# Mutating an antibody Fv against an unannotated Actinomycetes protein

The target is an unannotated protein from an Actinomycetes bacterium.

Target sequence: MDIDAVTGDRRAAASIQIETRGALNDVDEIAGIPGVDLLFVGPLDLSYALGIPRQFDHPEFLDALDTVITAGRKAGVPTGILAPTVDAARAYRARGFQFIALSSDSVLLATTIQASVAALTADEQ

Starting Fv, with its heavy (H:) and light (L:) chains each numbered sequentially: VH: QVQLQQSGAELARPGASVKLSCKASGYTFTDHGMQWLKQRPGQGLEWIGAIQISLNLPKFTQKFKDKATLTADKSSTTAYMQLSSLASEDSAVYYCARLRPKDKAFAYWGQGTTLTVSS VL: QAVVTQESALTTSPGETVTLTCRSSTGAVDDDNYANWVQEKPDHLFTGLIGGTSTRLPGVPARFSGSLIGDKAALIITGAQTEDEAIYFCALSYSGAWVFGGGTKLTVL

This is the structural model for those sequences.
Amino acid sequence: MDIDAVTGDRRAAASIQIETRGALNDVDEIAGIPGVDLLFVGPLDLSYALGIPRQFDHPEFLDALDTVITAGRKAGVPTGILAPTVDAARAYRARGFQFIALSSDSVLLATTIQASVAALTADEQ
Amino acid sequence: QVQLQQSGAELARPGASVKLSCKASGYTFTDHGMQWLKQRPGQGLEWIGAIQISLNLPKFTQKFKDKATLTADKSSTTAYMQLSSLASEDSAVYYCARLRPKDKAFAYWGQGTTLTVSS
Amino acid sequence: QAVVTQESALTTSPGETVTLTCRSSTGAVDDDNYANWVQEKPDHLFTGLIGGTSTRLPGVPARFSGSLIGDKAALIITGAQTEDEAIYFCALSYSGAWVFGGGTKLTVL
Repeated sequence: MDIDAVTGDRRAAASIQIETRGALNDVDEIAGIPGVDLLFVGPLDLSYALGIPRQFDHPEFLDALDTVITAGRKAGVPTGILAPTVDAARAYRARGFQFIALSSDSVLLATTIQASVAALTADEQ
Repeated sequence: QVQLQQSGAELARPGASVKLSCKASGYTFTDHGMQWLKQRPGQGLEWIGAIQISLNLPKFTQKFKDKATLTADKSSTTAYMQLSSLASEDSAVYYCARLRPKDKAFAYWGQGTTLTVSS
Repeated sequence: QAVVTQESALTTSPGETVTLTCRSSTGAVDDDNYANWVQEKPDHLFTGLIGGTSTRLPGVPARFSGSLIGDKAALIITGAQTEDEAIYFCALSYSGAWVFGGGTKLTVL
């Protein structure tokens, strides 16, 4: 989700995705912007931005997560993250994220495709 | 090496607008924000605001939220500040500056742009 | 809103240690304020010295150090030199918004 600039006369509630090195570098400043209600991490995109794609146990990735969590706590802005499994969700909650988006659209799509293929193949036997 | 090159001196009339530029080089422009500061003659520095460049998110002090507009052009690696409804108190030297990420040091400064507002 | 207060002027002599202080109206200065020290020399020449309370920037002489002393941030110049005559600004961050002090004019006689 993208945020539009907020004027002093009106406030838009917004979720800001911290998924670039620039956003990570500026996360304290972003959390302090009026109208920002959530800092959200997409782990895949963040891992690519850090040059460690899909390495979710990498110390630099985990440090980035802690940077976001700390920025949110200091500013009184909740933090969230996408978790592909219940185990990941538990780990992210324990680390300090308050909003956990569970399930990936790609997991649901793959599961549905596999079930559909199995049904069609069984009919042809 | 990081360099911030600001646009040249401006002379404007009261009520006009002016757009100041800050051309950045020597680093990945979208990895960092840009700070803007004001110094009136014989006075101290005043923080106007900053723009988070990768997300295009400006932030201002309350004093400047209706005076200044911050933008950036990623393709030319240039940050801009527009000042509107100019008055004599807007006569100042204006600086852009970039912070270092971890310690937030004001490590890199533009050379300043002098704005004179007179009738 | 927050006010950052510095001594308006200090005088020292070459070789002496001088301490400049930076006070926040909101309470004790801590590391979340990312205290900065910036030097202004004649003709509007600004040079960053310290960020993050105590981190000296590359090229800044070792005689400059930053710390927290009591409730304030401090810039300490150990063995002041005549070239250190300048105006020194403190800046404090409040959730990414910066407030500058009025500056301390340091005279080295």

All structures and changes in binding described here come from a computer model's assessment of predicted interfaces, and none is measured.

## The CDR-H1 contact with target Arg21

The mutation H:Asp31→Trp is predicted to destabilize the complex, so the starting Fv remains the template, the best design so far. Aspartate rests against target Arg21 and makes a backbone hydrogen bond to target Asn25. Tryptophan preserves both interactions, so the contacts alone do not explain the decline. One plausible cause is the removal of a negative charge beside the arginine.

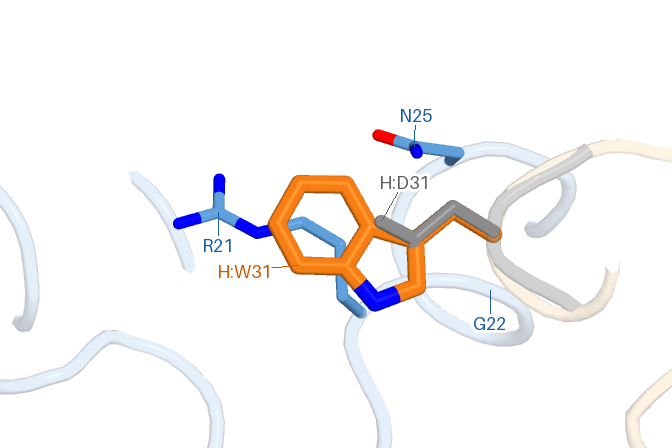
H:Asp31→Trp beside target Arg21, Gly22 and Asn25, with the old side chain in gray, the new one in orange and target residues in blue. Dashes in these pictures mark polar contacts in a single prediction; some don't hold up in repeat predictions, and the text doesn't count them.

A smaller replacement, H:Asp31→Thr, is far inferior by the score. The model cannot place this mutant reliably on the target, so no new contacts can be read. Since a large and a small neutral residue both do worse, charge may matter more here than size, although that does not explain why threonine fares so badly. The template keeps H:Asp31.

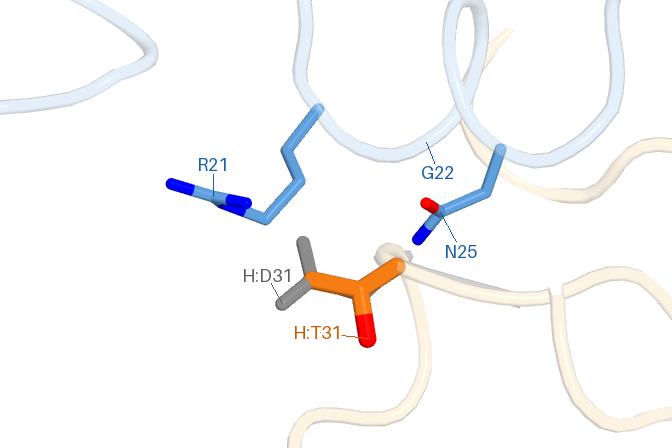
H:Asp31→Thr with target Arg21, Gly22 and Asn25.

## CDR-H2 and the light-chain loops

H:Ser54→Asp, in CDR-H2, is predicted to stabilize the complex, and this mutant becomes the template. Serine donates or accepts a hydrogen bond at target Thr20, a loop residue just ahead of a helix. Aspartate also bonds to Thr20 and additionally packs against it. The gain probably reflects a closer fit of the longer side chain, whose carboxylate is a good hydrogen-bond acceptor.

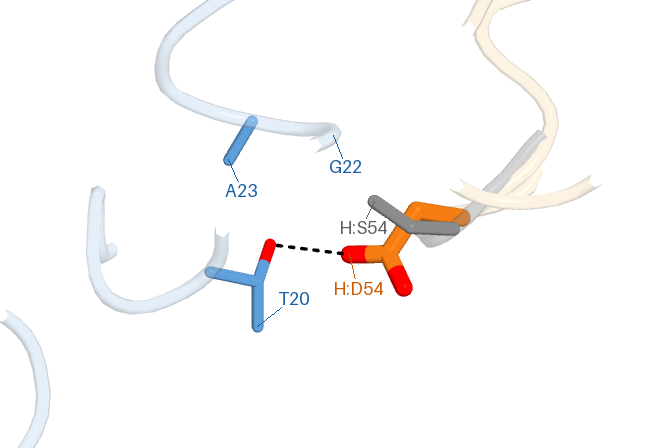
H:Ser54→Asp with target Thr20, Gly22 and Ala23.

Further along the loop, H:Leu57→Phe is inferior by the score and is discarded. Leucine lies against the hydrophobic target residues Ile30 and Ile33. Phenylalanine keeps Ile33 but trades Ile30 for Ile16, and nearby H:Lys59 loses its own contact with Ile33. A flat, rigid ring appears to fit this patch less well than a branched aliphatic side chain.

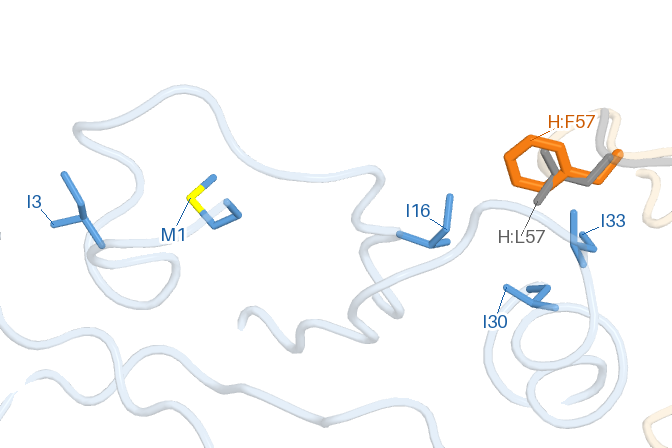
H:Leu57→Phe with target Met1, Ile3, Ile16, Ile30 and Ile33.

Combining H:Leu55→Pro with L:Ser95→Tyr is predicted to destabilize the complex greatly, and neither mutation is kept. In CDR-L3, serine only grazes the target, whereas tyrosine packs against target Lys74 and Ala75 and hydrogen-bonds to the Lys74 backbone. In CDR-H2, leucine brushes target Ile16, Gln17, Ala23 and Ile30, while proline retains only a faint contact with Ala23. The hydrogen bond from H:Asp54 to target Thr20 also shifts to a backbone-mediated one. Proline may distort the loop, but the two effects cannot be separated. Evidently, new contacts in one place do not guarantee a better interface overall.

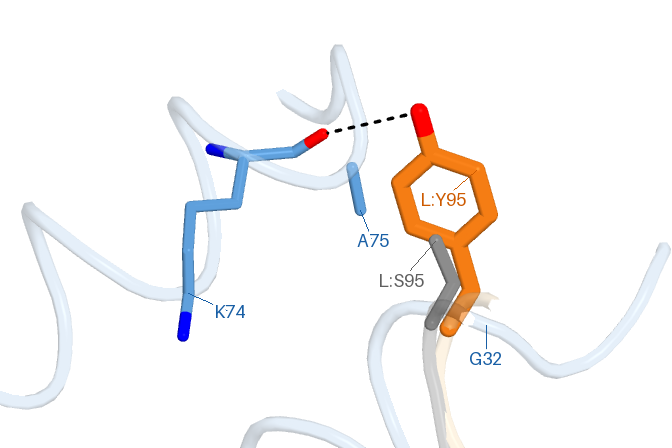
L:Ser95→Tyr with target Gly32, Lys74 and Ala75.

The single mutant L:Ser93→Phe is superior by the score and takes over as the template. Serine at this CDR-L3 position has no consistent contact with the target, while phenylalanine reaches Asp28 and Glu29 on the target helix. Although both are acidic, their methylene groups offer surface for a ring to lie against. The ring probably fills space that serine leaves empty.

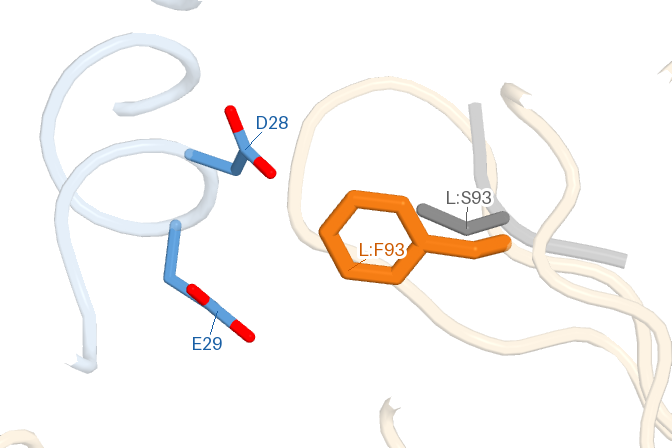
L:Ser93→Phe with target Asp28 and Glu29.

With H:Leu57→Tyr, the prediction is a less stable complex, and leucine stays. In the current template, leucine contacts target Val6, Ile30 and Ile33. Tyrosine contacts Ile16 and Ile33, giving up Val6 and Ile30. Both aromatic replacements thus abandon Ile30 for Ile16, which strengthens the inference that shape matters here as well as hydrophobicity.

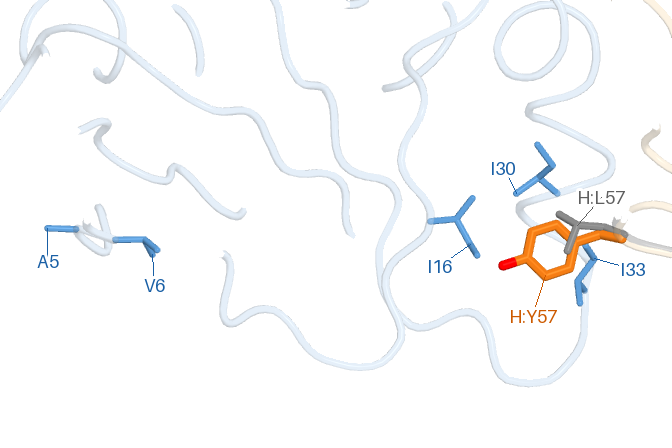
H:Leu57→Tyr with target Ala5, Val6, Ile16, Ile30 and Ile33.

The double mutant H:Leu57→Pro, L:Tyr34→Leu is far inferior by the score and is set aside. Its position on the target is too uncertain for contacts to be assigned. In the template, H:Leu57 covers the hydrophobic patch, and L:Tyr34 of CDR-L1 hydrogen-bonds to target Asp28 and Lys74. Proline has less reach and constrains the backbone, while leucine lacks tyrosine's hydroxyl. Either change, or both, could account for the result.

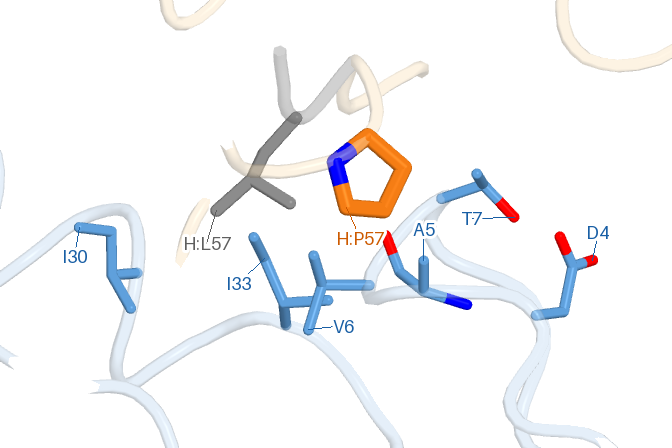
H:Leu57→Pro, with the mutant overlaid on the template's pose, near target Asp4, Ala5, Val6, Thr7, Ile30 and Ile33.

## The target helix from Asn25 to Glu29

In CDR-H3, H:Leu99→Arg leaves the predicted stability essentially unchanged, so the template retains leucine. Leucine makes only glancing contact with target Glu29. Arginine forms salt bridges with target Asp26 and Glu29 and a hydrogen bond to the backbone of Asn25, but L:Tyr34 loses its bond to Asp28. That loss, together with the cost of stripping water from charged groups, may cancel the benefit of the new pairings.

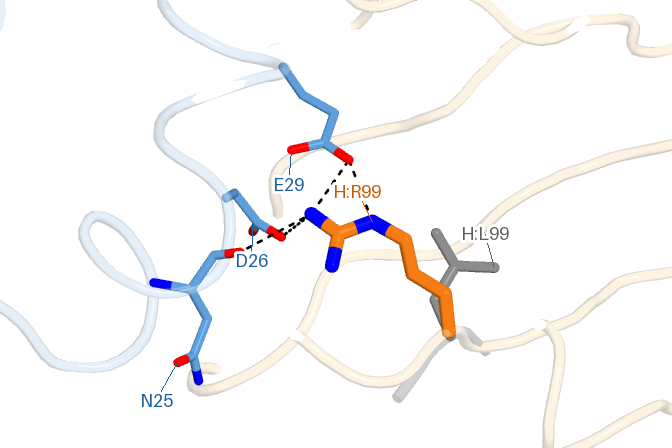
H:Leu99→Arg with target Asn25, Asp26 and Glu29.

H:His32→Tyr, in CDR-H1, is predicted to destabilize the complex and is not adopted. Histidine and tyrosine both lie at the margin of contact with target Asn25 and Asp26. The larger ring gains nothing at the interface, and the contacts give no reason for the decline.

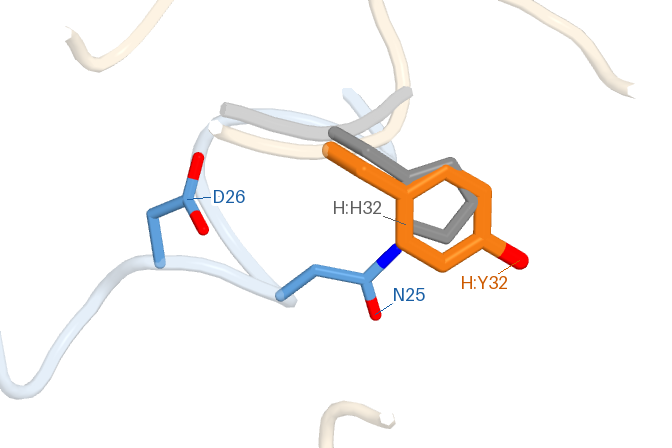
H:His32→Tyr with target Asn25 and Asp26.

The score finds little to choose between H:Pro101→Ile and the template, which therefore keeps proline. Both side chains pack against target Asn25. This CDR-H3 position seems to supply a modest nonpolar surface that either residue can provide.

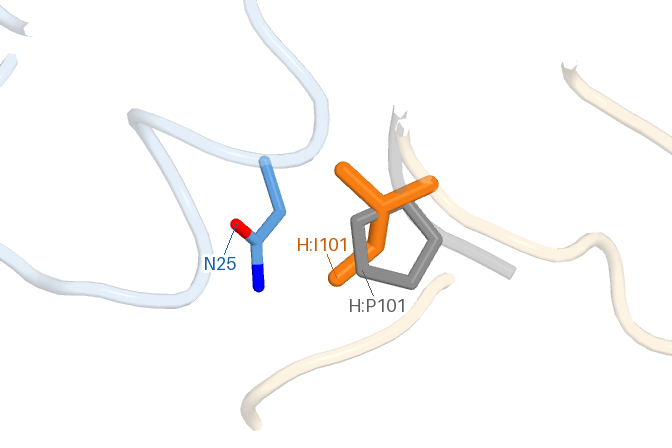
H:Pro101→Ile with target Asn25.

Together, H:Lys104→Arg and L:Ser95→Val are predicted to stabilize the complex, and both enter the template. Lysine in CDR-H3 already packs against target Asp28 and forms salt bridges with Asp28 and Glu29. Arginine preserves these interactions, and its broader guanidinium group adds a hydrogen bond to the backbone of target Asn25. Where serine only skims target Gly32, valine packs against Ala75, a reasonable match of small nonpolar groups. L:Tyr34 also gains packing against target Asp28. Neither mutation is tested alone, so the improvement belongs to the pair.

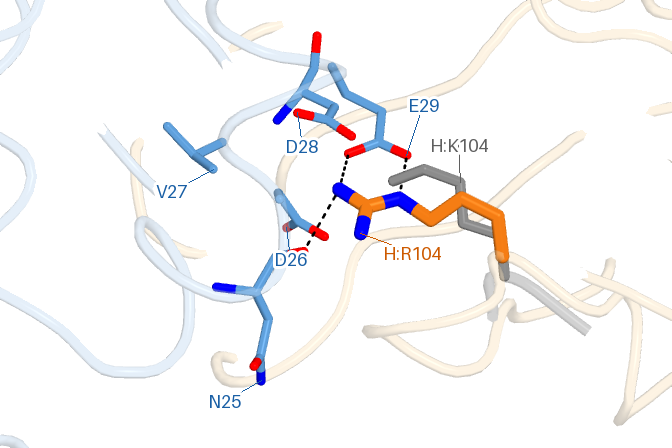
H:Lys104→Arg with target Asn25, Asp26, Val27, Asp28 and Glu29.

## H:Gly33 and the neighboring CDR-H2 loop

Pairing H:Gly33→Asn with H:Leu57→Glu gives a mutant that is far inferior by the score, and the template stands. No dependable binding geometry emerges. In the template, the backbone of H:Gly33 hydrogen-bonds to target Asp26, an approach that a side chain might obstruct. Glutamate, meanwhile, would bring a charge to target Ile30 and Ile33, where leucine supplies nonpolar packing. Both explanations are plausible, and this mutant does not distinguish them.

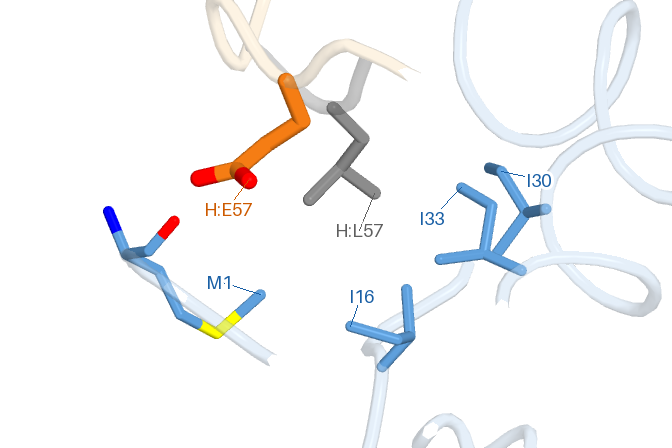
H:Leu57→Glu, with the mutant overlaid on the template's pose, near target Met1, Ile16, Ile30 and Ile33.

H:Gly33→Tyr with H:Asp54→Asn is predicted to destabilize the complex severely, and both mutations are dropped. Again the model finds no reliable placement. Tyrosine adds considerable bulk where glycine bonds to target Asp26, and asparagine removes the charge from the residue that bonds to and packs against target Thr20. Both mutants that replace H:Gly33 fare very poorly, which suggests limited room there, but each carries a second mutation that could be responsible.

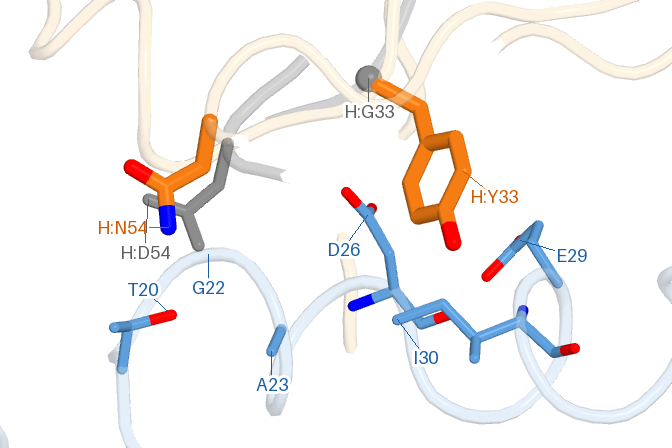
H:Gly33→Tyr and H:Asp54→Asn, with the mutant overlaid on the template's pose, near target Thr20, Gly22, Ala23, Asp26, Glu29 and Ile30.

## The resulting interface

The best design carries H:Ser54→Asp, H:Lys104→Arg, L:Ser93→Phe and L:Ser95→Val. It is far superior to the starting Fv by the score, and its interface is modelled with confidence.

Its sequence: VH: QVQLQQSGAELARPGASVKLSCKASGYTFTDHGMQWLKQRPGQGLEWIGAIQIDLNLPKFTQKFKDKATLTADKSSTTAYMQLSSLASEDSAVYYCARLRPKDRAFAYWGQGTTLTVSS VL: QAVVTQESALTTSPGETVTLTCRSSTGAVDDDNYANWVQEKPDHLFTGLIGGTSTRLPGVPARFSGSLIGDKAALIITGAQTEDEAIYFCALFYVGAWVFGGGTKLTVL

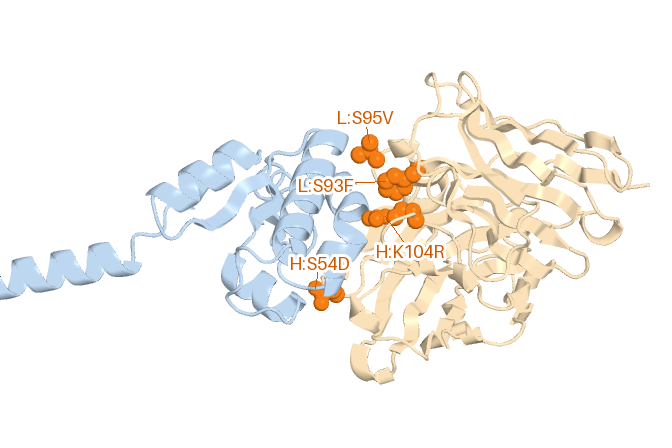
The whole final complex, with the target in pale blue, the Fv in pale orange and side chains that differ from the start as orange spheres.

The predictions favor a binder that follows the target helix from Arg21 to Gly32 and matches its changing chemistry. At the start of the helix, they favor aspartate at H:31 beside target Arg21 and at H:54 against Thr20. Target Asp26 takes hydrogen bonds from H:Gln52 and the backbone of H:Gly33. The acidic pair Asp28 and Glu29 is best met by a basic side chain at H:104, an aromatic ring at L:93 and the hydroxyl of L:Tyr34, which also bonds to target Lys74.

Nonpolar contacts complete the modelled site. Leucine at H:57 suits target Ile30 and Ile33, with H:Lys59 packing alongside, and either proline or isoleucine at H:101 covers Asn25. Valine at L:95 meets target Ala75, though its benefit is seen only together with H:Arg104.

The predictions argue against aromatic rings at H:57, tryptophan or threonine at H:31, and tyrosine at H:32, and they show no advantage in an extra positive charge at H:99. On the weaker evidence of double mutants, they also discourage side chains at H:33, proline at H:55 or H:57, glutamate at H:57, asparagine at H:54, leucine at L:34 and tyrosine at L:95.